The target is a T9SS type A sorting domain-containing protein from a candidate division WOR-3 bacterium.

Target sequence: MPPEIYPNPAKTYCAIRLLPTADRQSALGGLKIFNVSGKLIKEVALTGTDREIKISLKGINPGIYFLRLGTETKKFLVVKKGSHPI

Starting nanobody (VHH), numbered sequentially along the chain: QVQLQESGGGVVGPGGSLRLACAFSGRTSSITIMAWFRQTPGEERDFVAAIELGNGVTSYGDFVEGRFTITRDNAKNTVNLQMNFLKPEDTADYYCAAVVQVGPNDDDLYWGQGTQVTVSS

Computed backbone of the complex, before any changes:
């Protein structure tokens, strides 16, 4: 299964459920989060036994972010408390 | 293969309002998020607002402070940014952006041409 980022939208953290060991090659470079300009915002080293990784978003502004795992890129939205349209 | 066209920019006095629109066309079924960014000369683009098309969830930059509202027109391929209580600090080029799913685990970002908003006394 492709990895999914949750919660979506994310507030203070995001999490990603890792696939079985058959996908370990795509995890070799760790997990990276980029902004829309391509700047590295956060990087998390992975272990071979991780099934779910929680990533703190403390200090990260609301916006669109891209999570990169190996060659795969998934977008997710960061929101702040109280950002709700009527 | 996604085209974005902004409109609605202009000149307004402080405290005024403008409504920006972004028409999107082409392979629109692959678009997952529509967004607005703004840029002043010599600065990086700042996040203004986004809406996820599948669930309607919105996000706003901190400087918005409740003054702007992003909406999608379901009958048209457009998203709008209602901008109220404009300040001189809101003066910028405003860009529409689209996040496009180009593969099962692969997304890309497309930009429009921009529309100028000028807030002056």
């Amino acid at each position: 299964m492709p990895p999914e980022i949750y919660p979506n939208p994310a507030k203070t953290y995001c999490a990603i459920r890792l696939l079985p060991t058959a996908d370990r090659q795509s995890a070799l470079g760790g997990l990276k989060i980029f902004n829309v300009s391509g700047k590295l915002i956060k990087e998390v080293a992975l272990t071979g036994t991780d099934r779910e990784i929680k990533i703190s978003l403390k200090g990260i502004n609301p916006g669109i972010y891209f999570l990169r795992l190996g060659t795969e890129t998934k977008k997710f939205l960061v929101v702040k408390k109280g950002s709700h349209p009527i | 293969q996604v085209q974005l066209q902004e409109s609605g920019g202009g000149v307004v006095g402080p405290g005024g309002s403008l409504r920006l629109a972004c028409a999107f066309s082409g392979r629109t079924s692959s678009i997952t998020i529509m967004a607005w960014f703004r840029q002043t000369p010599g600065e990086e683009r700042d996040f203004v607002a986004a809406i996820e098309l599948g669930n309607g969830v919105t996000s706003y930059g901190d400087f918005v402070e409740g003054r702007f509202t992003i909406t999608r027109d379901n009958a048209k391929n457009t998203v709008n940014l209602q901008m109220n209580f404009l300040k001189p600090e809101d003066t910028a080029d405003y860009y529409c952006a689209a996040v496009v799913q180009v593969g099962p685990n692969d997304d890309d970002l497309y930009w429009g041409q921009g529309t100028q908003v000028t807030v002056s006394s």

All structures and outcomes here are computed predictions, not experimental results.

The first variant changes asparagine 105 to tryptophan in the binder's CDR3, and its computed binding is tighter than the starting design's. Asn105 hydrogen-bonds to target Glu72, lies against Glu72 and Lys74, and pairs backbones with Thr73. Trp105 keeps only the packing with Glu72 but reaches target Pro2 and Pro3, whose rings plausibly suit its broad aromatic face. Elsewhere, binder Asp107 gains contact with target Lys74, and binder Asp62 loses its salt bridge to target Lys80. This variant becomes the incumbent, the design on which further edits are made.

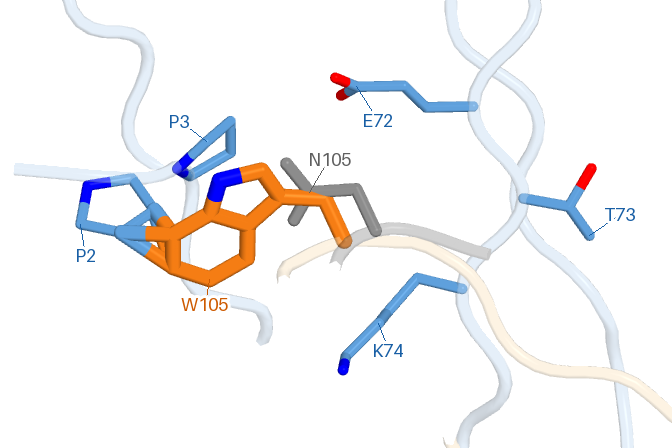
Asparagine 105 (old side chain, gray) to tryptophan (new side chain, orange), with target Pro2, Pro3, Glu72, Thr73 and Lys74 in blue. Dashes in these pictures mark polar contacts in a single prediction; the text counts only contacts that most of the models share.

Changing aspartate 107 to tryptophan in CDR3 likely disfavors complex formation strongly. Asp107 runs along a target strand, hydrogen-bonding to the backbones of Thr73 and Lys75, resting against Lys74 and Lys75, and forming a salt bridge with Lys74. The variant cannot be placed reliably on the target. A bulky neutral ring is presumably a poor substitute for a small acid beside these lysines.

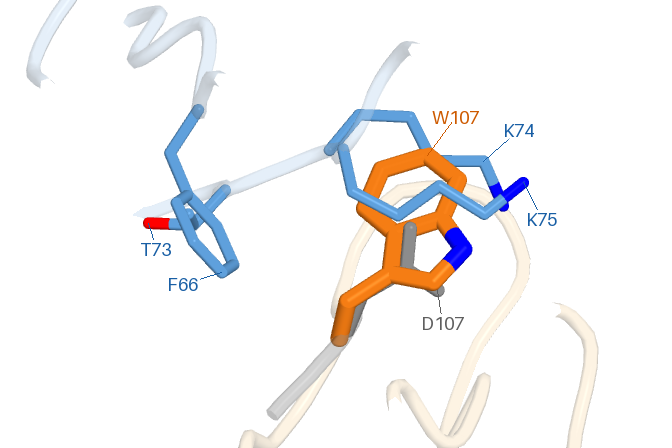
Aspartate 107 to tryptophan, overlaid on the earlier pose, with target Phe66, Thr73, Lys74 and Lys75.

The edit of tryptophan 105 to aspartate is likely very detrimental to binding relative to the incumbent. It removes the ring that meets target Pro2, Pro3 and Glu72, and no dependable binding geometry emerges. Lost packing and a negative charge close to Glu72 could both contribute.

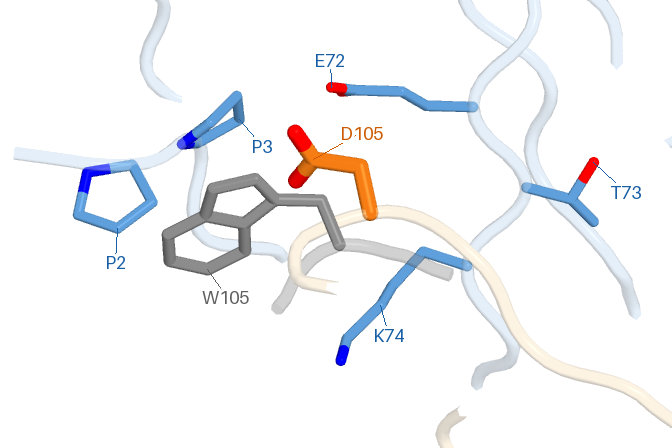
Tryptophan 105 to aspartate, overlaid on the earlier pose, with target Pro2, Pro3 and Glu72 through Lys74.

For leucine 109 to valine in CDR3, predicted binding deteriorates relative to the incumbent. Leu109 covers a hydrophobic patch formed by target Val36 and Phe66. Valine is also nonpolar but is shorter and may not reach as well, although the variant's own contacts are uncertain.

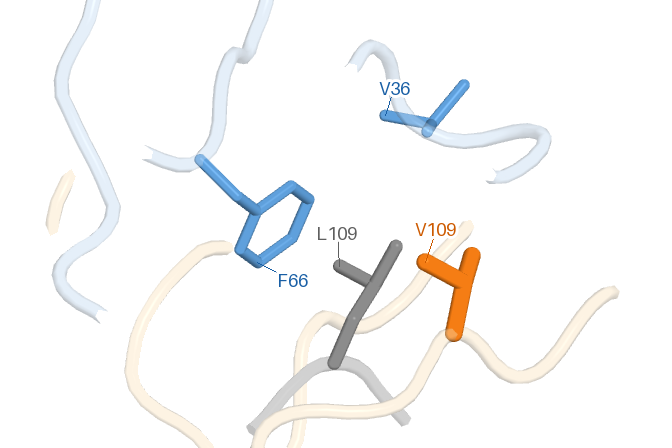
Leucine 109 to valine, with target Val36 and Phe66.

Two CDR2 edits together, alanine 50 to glutamate and glutamate 52 to threonine, give much weaker computed binding. In the incumbent, Ala50 sits against target Ile64 and Glu52 hydrogen-bonds to target Asn8. The variant has no trustworthy placement. Crowding a charge against the nonpolar Ile64 could be costly, as could shortening the partner of Asn8, and the two effects cannot be separated.

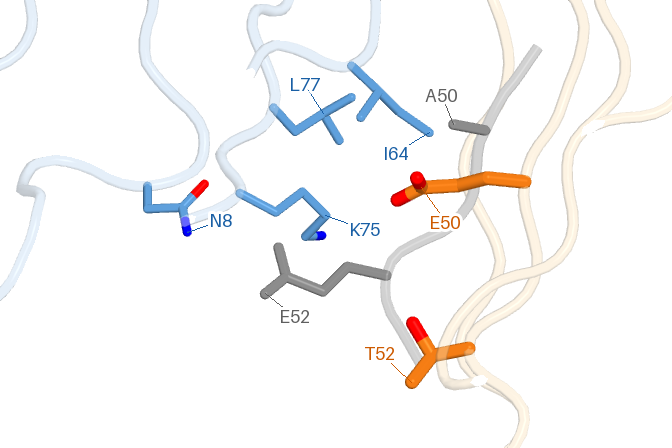
Alanine 50 to glutamate and glutamate 52 to threonine, with target Asn8, Ile64, Lys75 and Leu77.

Combining tryptophan 105 to asparagine with leucine 109 to isoleucine likely disfavors complex formation. The first edit takes the ring away from target Pro2, Pro3 and Glu72, and the second moves the branch point of the side chain facing target Val36 and Phe66. Either might loosen the fit, but the modelled complex is too uncertain to say how.

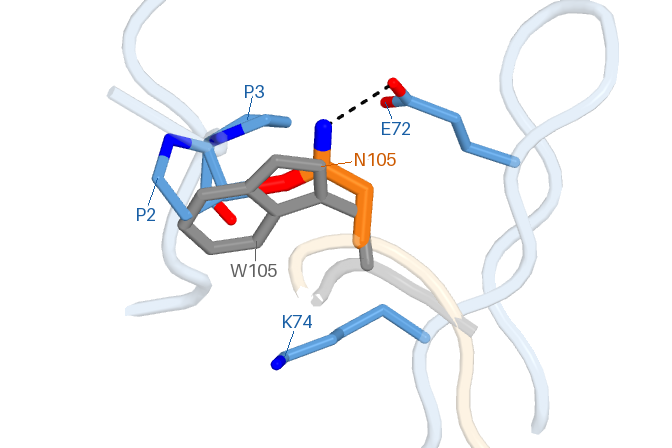
Tryptophan 105 to asparagine, with target Pro2, Pro3, Glu72 and Lys74.

Changing valine 99 to threonine in CDR3 is likely beneficial for binding relative to the incumbent. Val99 lies against target Ile64 and Lys75, and Thr99 keeps both while adding Phe66. Threonine has nearly the shape of valine, with a hydroxyl in place of a methyl, which may suit a spot where nonpolar residues border a lysine. Elsewhere, binder Phe37 loses contact with target Ile64, and binder Glu44 loses its salt bridge to target Lys39. The variant, carrying Thr99 and Trp105, becomes the incumbent.

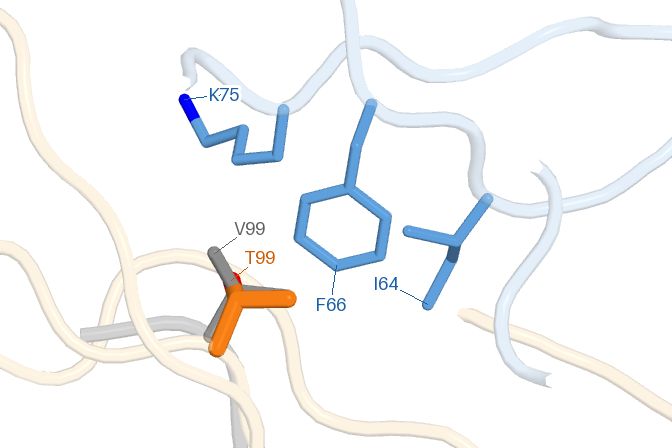
Valine 99 to threonine, with target Ile64, Phe66 and Lys75.

For threonine 99 to tryptophan together with tryptophan 105 to isoleucine, predicted binding deteriorates sharply. Thr99 fits among target Ile64, Phe66 and Lys75. In this incumbent, Trp105 is surrounded by target Pro2, Pro3, Ile16, Leu67, Leu69, Glu72 and Lys74, and hydrogen-bonds to the Pro3 backbone. No reliable complex is obtained for the variant. It may overfill the first site, underfill the second, or both.

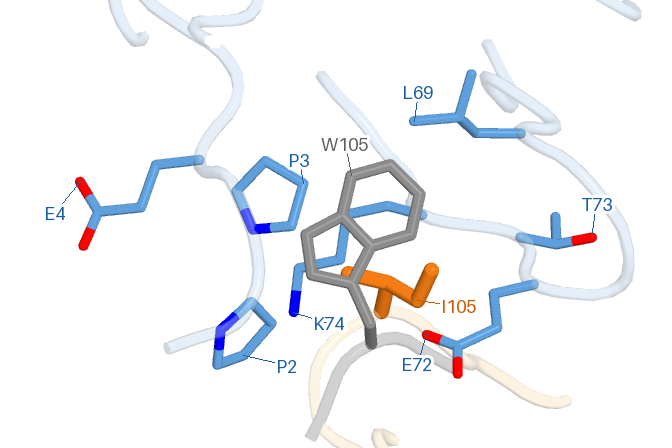
Tryptophan 105 to isoleucine, overlaid on the earlier pose, with target residues including Pro2, Pro3, Leu69, Glu72 and Lys74.

With aspartate 107 to asparagine, computed binding is far weaker. Asparagine is about the same size and could in principle keep the backbone hydrogen bonds to target Thr73 and Lys75, but it cannot form the salt bridge with Lys74. That so modest an edit leaves no convincing bound arrangement suggests that the negative charge itself matters.

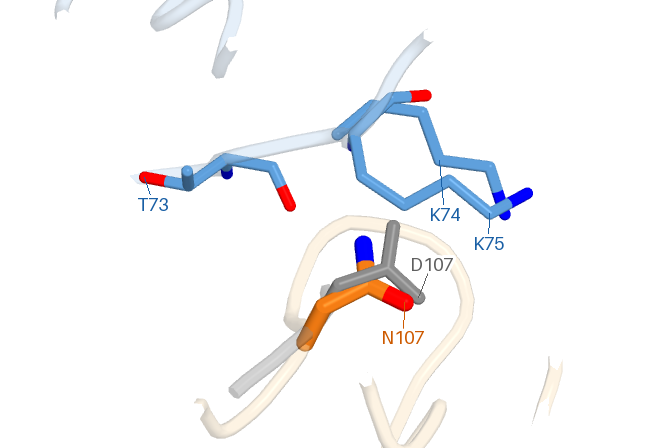
Aspartate 107 to asparagine, overlaid on the earlier pose, with target Thr73, Lys74 and Lys75.

The CDR3 pair of proline 104 to tryptophan and aspartate 107 to glutamine likely disfavors complex formation by a wide margin. Pro104 only grazes target Pro2 and Lys74, whereas Asp107 holds the target strand from Thr73 to Lys75. Where the new side chains would sit is unresolved. Loss of the charge fits the other results at 107, though replacing a rigid proline may also disturb the loop.

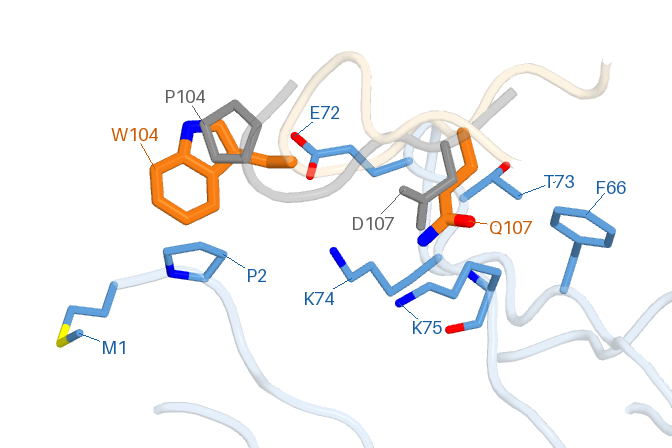
Proline 104 to tryptophan and aspartate 107 to glutamine, overlaid on the earlier pose, with target residues including Pro2, Thr73, Lys74 and Lys75.

Leucine 109 to valine, now made alongside Thr99, is likely very detrimental to binding relative to the incumbent. Leu109 still rests on target Val36 and Phe66, and again the valine variant cannot be positioned with confidence. Both backgrounds suggest that this patch calls for the reach of leucine.

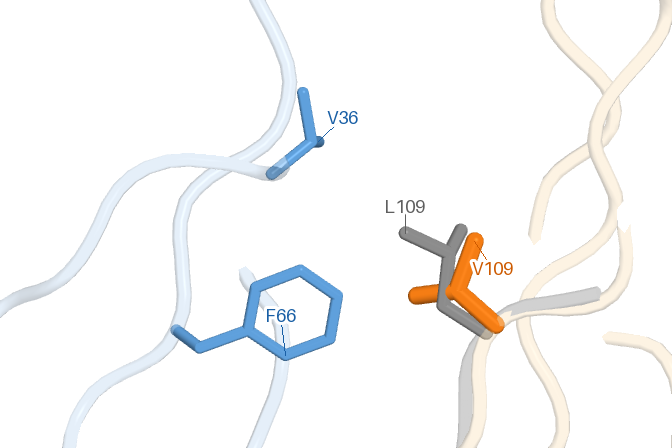
Leucine 109 to valine, overlaid on the earlier pose, with target Val36 and Phe66.

For tryptophan 105 to asparagine on its own, predicted binding deteriorates greatly. Asparagine is probably too small and polar to replace the ring's packing in this incumbent, which extends from target Pro2 and Pro3 to Ile16, Leu67 and Leu69. The variant's contacts are too uncertain to confirm this.

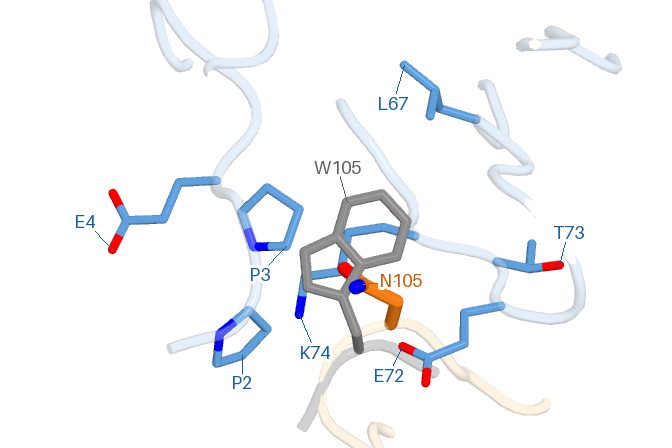
Tryptophan 105 to asparagine, overlaid on the earlier pose, with target residues including Pro2, Pro3, Leu67, Glu72 and Lys74.

Changing isoleucine 31 to lysine in CDR1 gives tighter computed binding. Ile31 has no consistent contact with the target, while Lys31 hydrogen-bonds through its backbone to target Lys75. Meanwhile, binder Thr32 loses its packing with Lys75, binder Glu52 loses its salt bridge to that residue, and binder Thr99 loses contact with target Ile64. A backbone bond does not require lysine, so the contacts do not fully explain the gain. The new incumbent carries Lys31, Thr99 and Trp105.

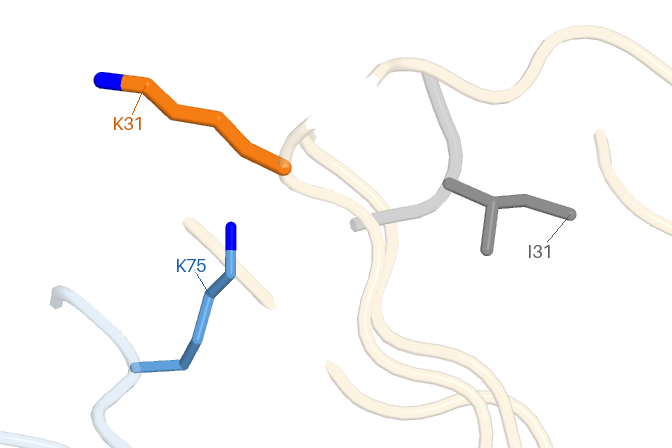
Isoleucine 31 to lysine, with the old binder overlaid on the new pose beside target Lys75.

In this background, tryptophan 105 to aspartate likely disfavors complex formation heavily. Trp105 here lies against target Met1, Pro2 and Glu72 and pairs backbones with Thr73. The aspartate variant again lacks a credible placement, consistent with an acid being unwelcome near Glu72.

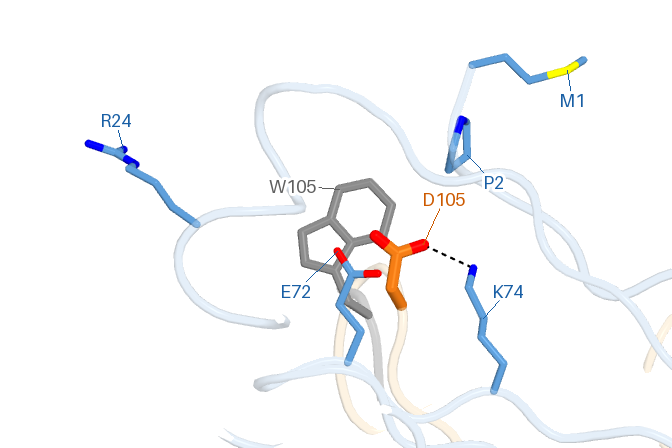
Tryptophan 105 to aspartate, with target Met1, Pro2, Arg24, Glu72 and Lys74.

Threonine 58 to isoleucine in CDR2, combined with tryptophan 105 to asparagine, is likely beneficial for binding relative to the incumbent. Thr58 only brushes target Leu77 and Val79, and Ile58 brushes Val79 alone. Asn105 gives up target Met1, keeps Pro2, Glu72 and the backbone pairing with Thr73, and adds a hydrogen bond to Glu72. Binder Asp107 gains contact with target Phe66, while binder Asp106 loses a hydrogen bond to the Thr73 backbone.

Neither edit can be credited alone. Asparagine at 105 is predicted to weaken binding in earlier backgrounds, so its effect seems to depend on the rest of the binder, in a way the contacts leave unclear. This variant becomes the incumbent, with Lys31, Ile58, Thr99 and Asn105.

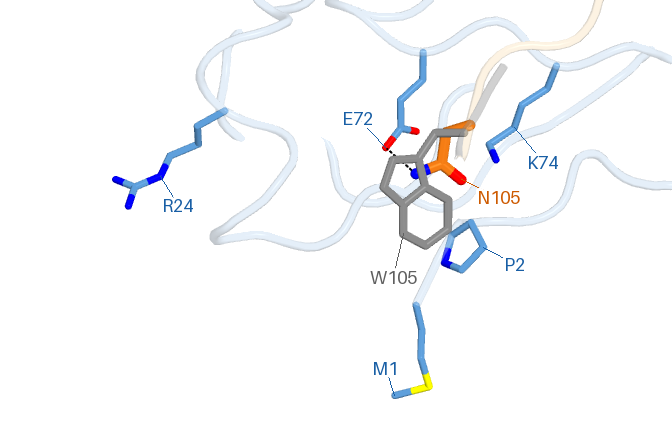
Tryptophan 105 to asparagine, with target Met1, Pro2, Arg24, Glu72 and Lys74.

For glutamate 52 to histidine together with asparagine 105 to glutamine, predicted binding deteriorates severely. Glu52 hydrogen-bonds to target Asn8, whereas His52 finds no lasting partner. The longer Gln105 still touches target Glu72 and pairs with Thr73, but it leaves Pro2 and hydrogen-bonds to Lys74 instead of Glu72. Binder Asp107 also loses its packing with Lys74. Binder Asp62 gains packing and a salt bridge with target Lys80, and binder Asp106 gains a hydrogen bond to target Thr73, apparently without compensating. Either edit could be responsible.

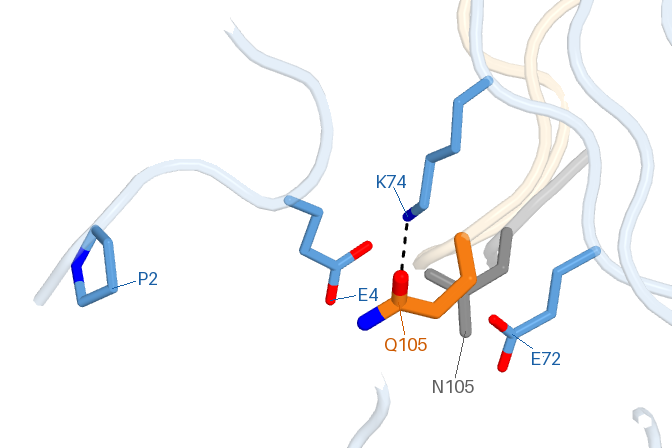
Asparagine 105 to glutamine, with target Pro2, Glu4, Glu72 and Lys74.

With asparagine 105 to tyrosine, computed binding is essentially unaltered. Tyr105 retains the packing with target Pro2 and Glu72 and the backbone pairing with Thr73, but lacks the hydrogen bond to Glu72. Its aromatic surface may offset that loss. The incumbent stays.

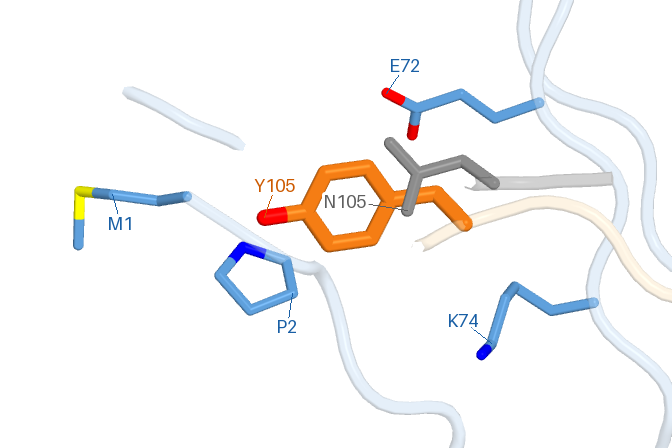
Asparagine 105 to tyrosine, with target Met1, Pro2, Glu72 and Lys74.

The best design overall carries isoleucine 31 to lysine, threonine 58 to isoleucine and valine 99 to threonine, with position 105 back at its original asparagine. It is predicted to bind far better than the starting design, and its interface is modelled with confidence.

Final sequence: QVQLQESGGGVVGPGGSLRLACAFSGRTSSKTIMAWFRQTPGEERDFVAAIELGNGVISYGDFVEGRFTITRDNAKNTVNLQMNFLKPEDTADYYCAATVQVGPNDDDLYWGQGTQVTVSS

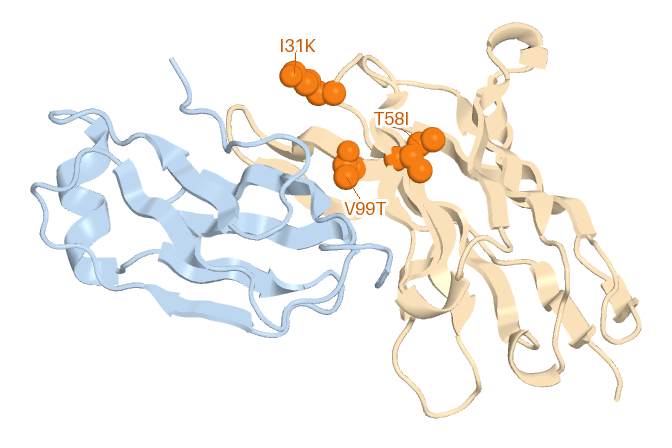
The whole final complex, with the target in pale blue, the binder in pale orange and the side chains that differ from the start as orange spheres.

The predictions favor a binder whose CDR3 pairs with the target strand from Glu72 to Lys75. Binder position 107 appears to need a small acid beside the target's lysines, since even asparagine fares badly. Position 105 accepts asparagine or an aromatic ring near target Pro2 and Glu72, with the preference depending on the other edits. Leucine is favored at 109, against target Val36, and a compact threonine at 99, beside target Ile64 and Lys75.

Around this core, the best design keeps hydrophobic contacts that no variant tests: binder Ile33 on target Ile64, binder Phe37 and Trp111 on target Val36, and binder Phe47 on target Pro62 and Gly63. Lysine is favored over isoleucine at binder position 31. Support for Glu52, the partner of target Asn8, and for Ile58 comes only from paired edits. In the binder, the predictions argue against removing the charge at 107, placing aspartate at 105 or shortening 109 to valine. Less certainly, because these edits never appear alone, they also argue against glutamate at 50, replacing Glu52, and tryptophan at 99.